Our target was small ribosomal subunit protein bS16, from Bdellovibrionota.

Target sequence: MAVSIRLSRQGAKKHPQYLIVAVDSQSKRDGEYLEKLGHYYPKAKTQAEKIEINAEALKAWQAKGAQLSQTVGQLVKTLAK

Starting antibody Fv, numbered sequentially along each chain: VH: QVQLQESGPGLVKPSETLSLTCTVSGSSVDDYSWHWVRQPPGKGLEGLGVIGVVGNAYYNSALMSRVTISKDNSKSQVSLKMSSLTAADTAVYYCARFNKDEGMDVWGQGTTVTVSS VL: DIQMTQSPSSLSASLGDRVTISCSASQGTFRFLNWYQQKPDGTVKLLIYYARNLHSGVPSRFSGSGSGTDYTLTISSLQPEDIATYYCQQDQRAPVTFGGGTKLEIK

In silico complex, binder last:
């Protein structure tokens, strides 16, 4: 099973809020998640509220060959600073 | 108003296959994930598995060889099949709508299944 | 699978008491934790989602707290209709799993 790490839109309303999830790469869009890894609230006031990622789980999925979406890859680079 | 109703046999013999149906009104089956959860007498809730919006399913690891969850939007139904029944499978069986932002926000009233010779 | 442990398994309290119920996970769930109420007739309802958020229609005397592996459900002033069994449940990793439940009775 190929796994990708990507954003999943949270809620029904206009404010962009996302879960960061591990999903089967062969699932159609909006497939059921394997694991919720964190959140991304791009409109939050502070960096601590804006993004949180379970770094241990992310590392474990990458070690199994999981691929980060372009957007998640950029977010992870931002946190490494 | 969303309502869920479980239905199926009340008494089933060991080694047979259980088939349960959850009939959904007031919600599209294709807009949410759906769980089956059971509760043996005097015990707690145990998740059996989930079927997602696009039809992918994930199961309780201890039961995954015996459990299949499916859905049929045209009938507004979510179904559970469980093979190779034993007395340990005696329980109340619930279906629940899962909202990934809020958890299991709507539950059925449950249906009792007894596995007995 | 993530194991969930609740304590106590049962509890008796007086009307008006502040009641707390604990839930511990075998690994951190990042607040992806929900609380449910099961009435004696078997009816199950969502109380709290994402550790701290009150589900629509739930009385404000219910609250949730915690992070990491340790979470708490609090009833600020126990009412007669709160006789029930309470379950925590993680939805961080498939498959979702429940705690063993806490049966609440009124003295």

Every structure and binding effect here was predicted by computation, not measured.

## Variant 1: VH 33 and VL 91

Our model estimated that VH S33->D/VL D91->L greatly diminished binding. The CDR-H1 serine had hydrogen-bonded to target E32, and the CDR-L3 aspartate had formed a salt bridge with target K36. The variant could not be placed reliably, so we could only suspect repulsion from E32, loss of the bridge, or both.

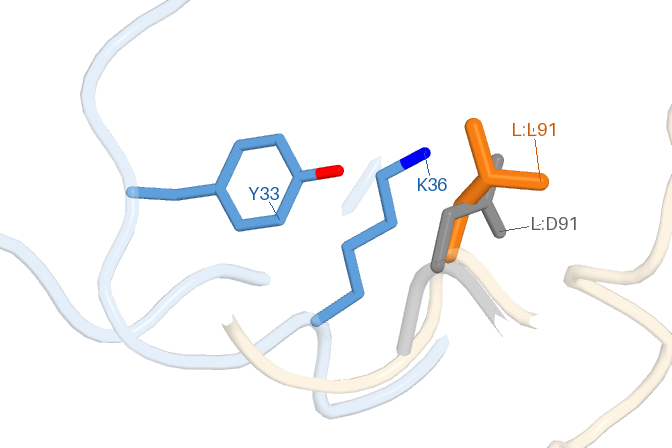
VL D91->L beside target Y33 and K36, with the old side chain gray, the new one orange and target residues blue. Throughout, dashed lines are the polar contacts of just the one model drawn; the discussion ignores those that don't recur across predictions.

## Variant 2: VL 30 and 96

Taken as a pair, VL F30->L/V96->D appeared to disfavor binding in the model. In CDR-L1, phenylalanine had rested against target E52, I53 and N54, whereas leucine reached L37 and E52. In CDR-L3, valine had grazed target Y33, and aspartate found no steady partner. Either the missing ring or the unpaired charge could have been responsible.

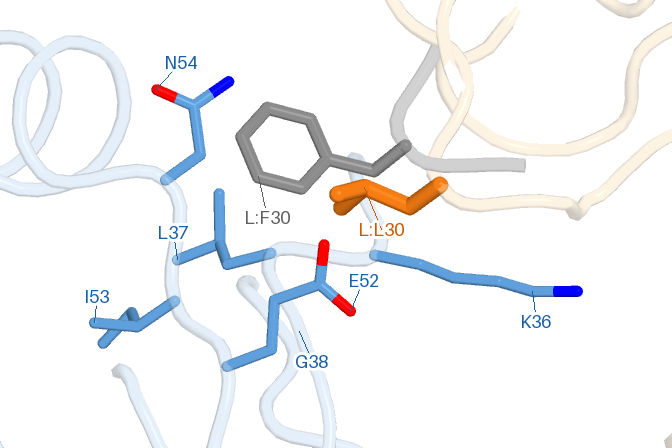
VL F30->L with target L37, E52, I53 and N54.

## Variant 3: VL 93 and 96

The binder bearing VL R93->Q/V96->Q was predicted to engage the target less tightly than the running best, still the starting design. VL Q93 kept arginine's packing against target E35 but, being neutral, lost the salt bridge. A new hydrogen bond from VL Q96 to target Y33 apparently did not compensate.

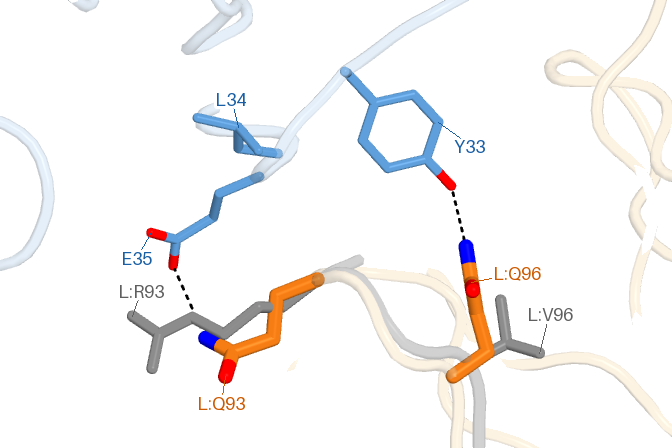
VL R93->Q/V96->Q with target Y33, L34 and E35.

## Variant 4: VH 100

One would expect the VH K100->I variant to bind more tightly, and it became the running best. This CDR-H3 lysine had hydrogen-bonded to the backbone of target R9. Isoleucine instead nestled against target L19, G31 and Y33, keeping the backbone bond to K36, while several CDR-H1 and CDR-H2 contacts rearranged. That largely nonpolar patch probably suited a branched, uncharged side chain.

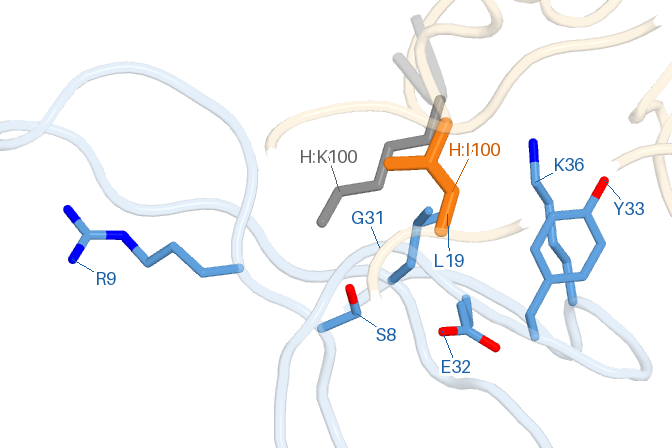
VH K100->I with target R9, L19, G31, Y33 and K36.

## Variant 5: VH 53

Our calculations indicated that VH V53->N was roughly neutral toward complex formation, so valine stayed. In CDR-H2, asparagine traded packing against target G31 for a hydrogen bond to the backbone of target D30, and VH N56 lost a bond to target E32. Gains and losses seemed to cancel.

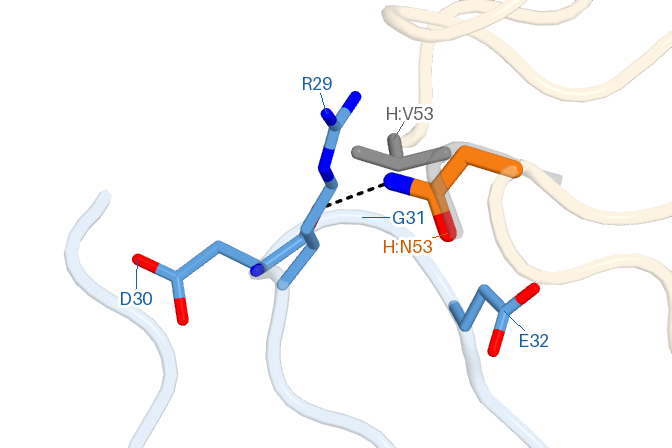
VH V53->N beside target R29 through E32.

## Variant 6: VL 92

Our model estimated that VL Q92->D left binding essentially unchanged, and it was not kept. Glutamine had hydrogen-bonded to target E35, whereas aspartate set a like charge beside it. The backbone-to-backbone bond with target K36 survived, suggesting that the main chain mattered more here than the side chain.

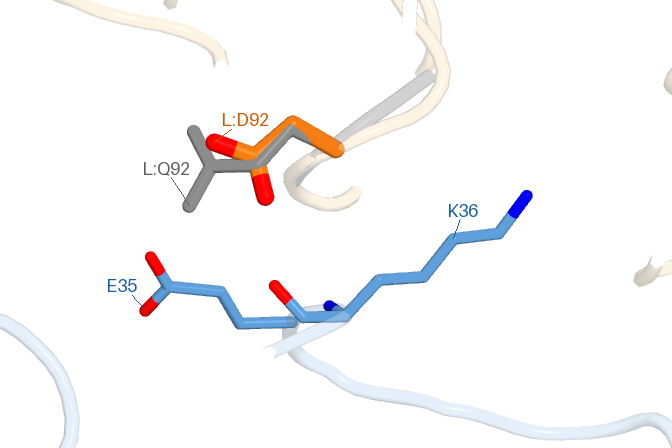
VL Q92->D with target E35 and K36.

## Variant 7: VH 58 and 101

Taken together, VH Y58->H/D101->H appeared to favor binding in the model, and both replacements joined the running best. In CDR-H3, histidine kept aspartate's contacts with target Q10, packed against S8, and added hydrogen bonds to S8 and the R9 backbone. VH 58 lost its contact with target L34. The added contacts offered a plausible explanation, but neither replacement was tested alone.

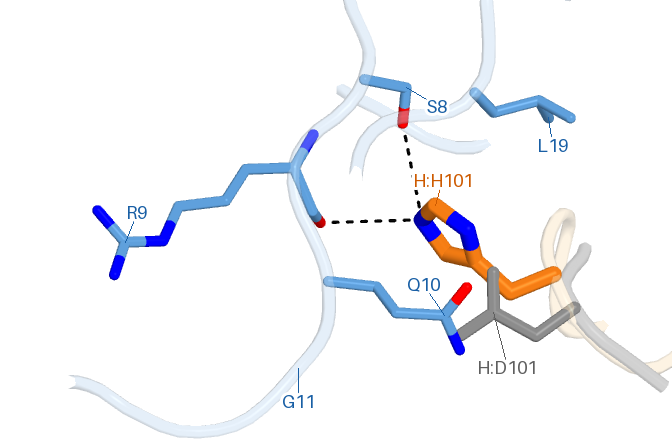
VH D101->H with target S8, R9 and Q10.

## Variant 8: VH 100

The binder bearing VH I100->G was predicted to hold the target far less tightly than the running best. Glycine preserved the backbone bond to target K36 but had no side chain to cover L19, G31 and Y33. The lost packing, perhaps with a floppier loop, likely explained the drop.

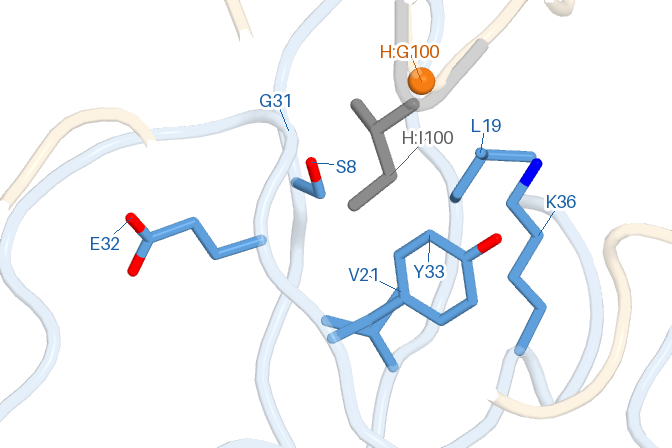
VH I100->G with target L19, G31, Y33 and K36.

## Variant 9: VL 30 and 32

One would expect the VL F30->Y/F32->L variant to bind much more weakly than the running best. These CDR-L1 phenylalanines had together covered target L19, K36 through H39, and E52 through N54. Tyrosine now contacted only N54, adding a hydrogen bond, and leucine only K36. One polar bond seemed a poor exchange for broad aromatic packing.

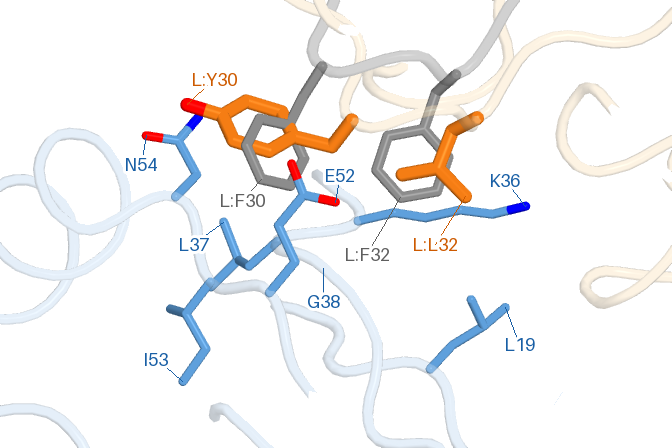
VL F30->Y/F32->L with target L19, K36 through G38, and E52 through N54.

## Variant 10: VH 52 and VL 31

Our calculations indicated that VH G52->N/VL R31->H disfavored complex formation. Asparagine, like glycine before it, only brushed the target around E32, and histidine lost arginine's glancing contact with target E52. Elsewhere, contacts were both gained and lost, leaving no clear explanation.

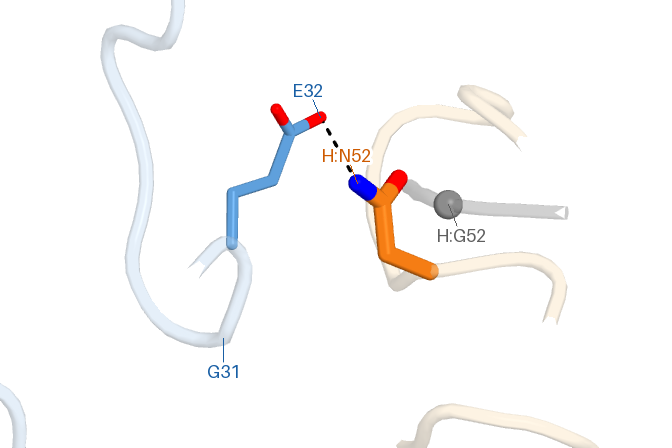
VH G52->N with target G31 and E32.

## Variant 11: VH 33 and VL 50

Our model estimated that VH S33->F/VL Y50->F diminished binding. VH 33 exchanged a hydrogen bond to the target G31 backbone for packing against E32. In CDR-L2, the ring still lay against target H39 and also reached Y41, but without its hydroxyl it lost the bonds to H39 and E52. Either polar loss could have mattered.

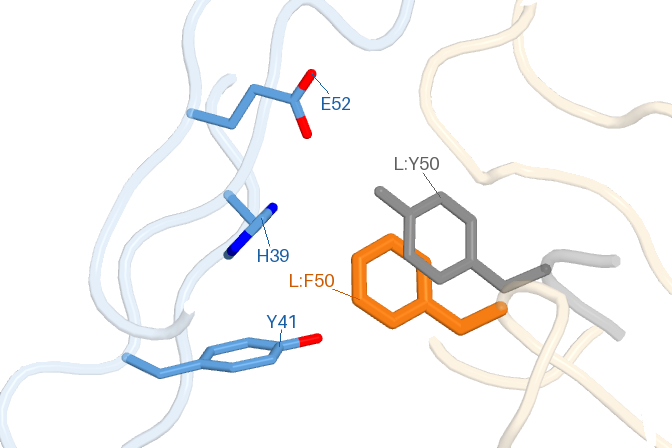
VL Y50->F with target H39, Y41 and E52.

## Variant 12: VH 31 and 100

As a pair, VH D31->E/I100->T appeared about binding-neutral in the model and was not carried forward. Glutamate lost aspartate's salt bridge with target R29. Threonine gave up target L19 and G31 but retained packing against Y33 and the backbone bond to K36. Given the glycine result, a branched side chain reaching Y33 may have been enough.

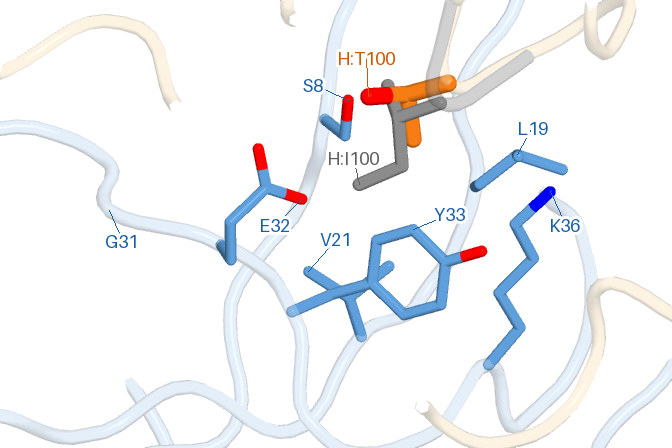
VH I100->T with target L19, G31, Y33 and K36.

## Variant 13: VH 56 and 98

The binder bearing VH N56->G/F98->L was predicted to engage the target less tightly than the running best. The CDR-H3 phenylalanine had pressed against target Y33, which leucine merely skimmed. Glycine removed a faint contact with target E32. Poorer coverage of Y33 was a plausible cause, though a more flexible CDR-H2 could also have contributed.

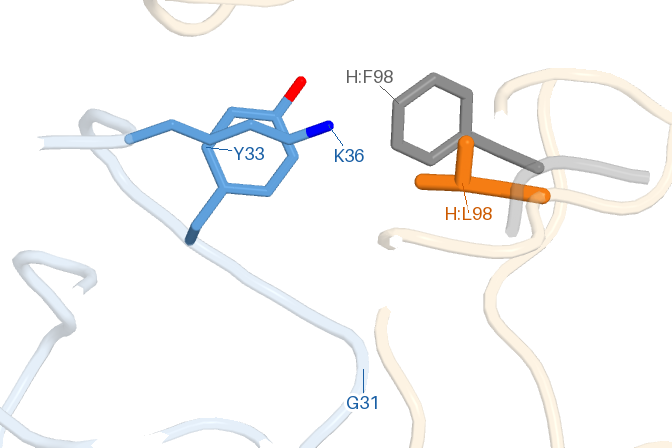
VH F98->L with target G31, Y33 and K36.

## Variant 14: VL 92 and 94

One would expect the VL Q92->S/A94->Q variant to bind more tightly, and it became the running best. Serine let go of target E35, while the longer side chain at VL 94 added packing against target Y33 and L34. Both positions kept their backbone pairing, with K36 and L34 respectively, and CDR-H2 gained hydrogen bonds to target E32. These additions may have helped, although neither replacement was isolated.

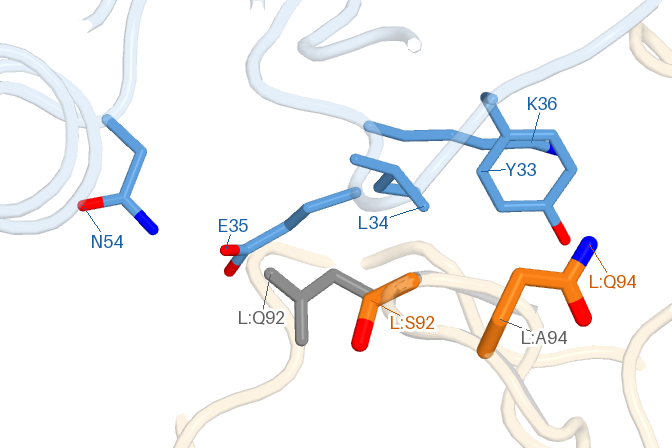
VL Q92->S/A94->Q along target Y33 through K36.

## Variant 15: VL 32

Our calculations indicated that VL F32->L strongly disfavored complex formation. Phenylalanine had spanned target L19, K36, G38 and H39, while leucine reached only K36. VH I100 also lost target L19, and VL Y50 its bond to target E52. This replacement stood alone, suggesting that the site needed a broad, flat ring beyond simple hydrophobicity.

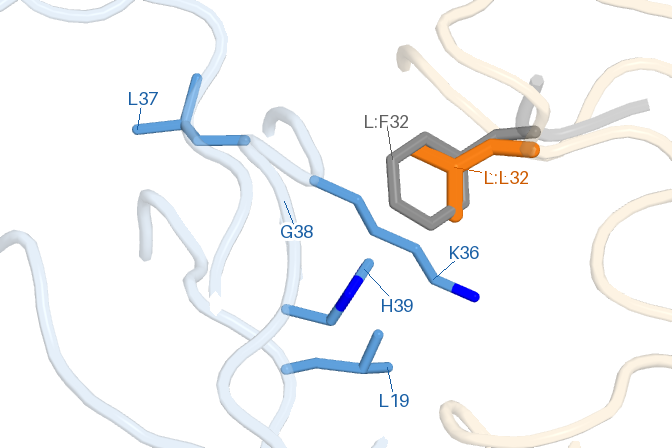
VL F32->L with target L19, K36, G38 and H39.

## Variant 16: VL 30 and 91

Our model estimated that VL F30->T/D91->I diminished binding. Threonine hydrogen-bonded to target N54 but lost the ring's contacts with L37, G38 and I53. Isoleucine kept the backbone bond to target Y33 but could not form aspartate's salt bridge with K36. Either loss could have accounted for the decline.

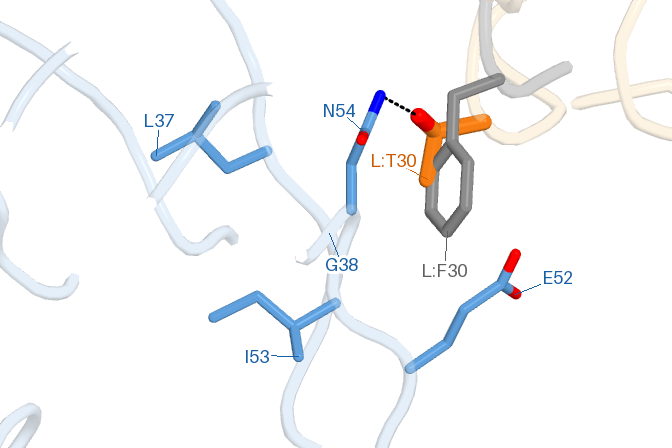
VL F30->T with target L37, G38, E52, I53 and N54.

## What the predictions favored

The best design overall was variant 14, predicted to bind far better than the start. It carried VH Y58->H/K100->I/D101->H and VL Q92->S/A94->Q.

Final sequence: VH: QVQLQESGPGLVKPSETLSLTCTVSGSSVDDYSWHWVRQPPGKGLEGLGVIGVVGNAHYNSALMSRVTISKDNSKSQVSLKMSSLTAADTAVYYCARFNIHEGMDVWGQGTTVTVSS VL: DIQMTQSPSSLSASLGDRVTISCSASQGTFRFLNWYQQKPDGTVKLLIYYARNLHSGVPSRFSGSGSGTDYTLTISSLQPEDIATYYCQQDSRQPVTFGGGTKLEIK

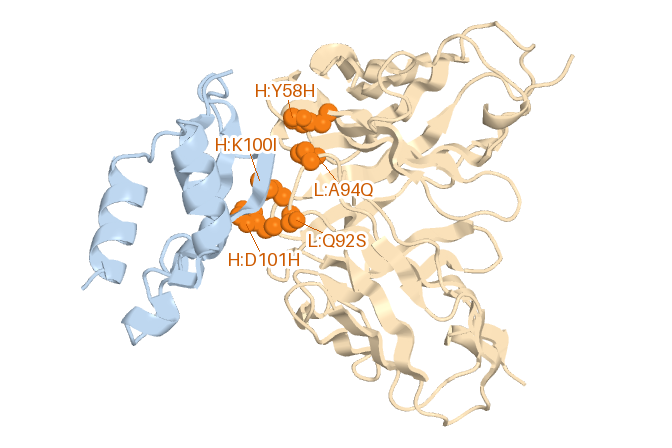
The final complex, with the target pale blue, the binder pale orange and side chains changed from the start as orange spheres.

So what did this target want? The clearest predictions, from single replacements, favored phenylalanine at VL 32, spanning target L19, K36, G38 and H39, and an uncharged, branched side chain at VH 100, against target Y33.

Paired replacements gave more tentative support to phenylalanines at VL 30 and VH 98, hydroxyls at VH S33 and VL Y50, histidine at VH 101 beside target Q10, and glutamine at VL 94. They also favored VL D91 opposite target K36 and VL R93 beside target E35. CDR-L3 paired its backbone with target L34 and K36, while the side chains at VL 92 and VH 53 tolerated change.

The predictions argued against shrinking the contacting aromatic rings, emptying VH 100 and, less certainly, making VL 91 nonpolar or VL 96 polar. They favored adding contacts while preserving the aromatic packing and backbone pairing.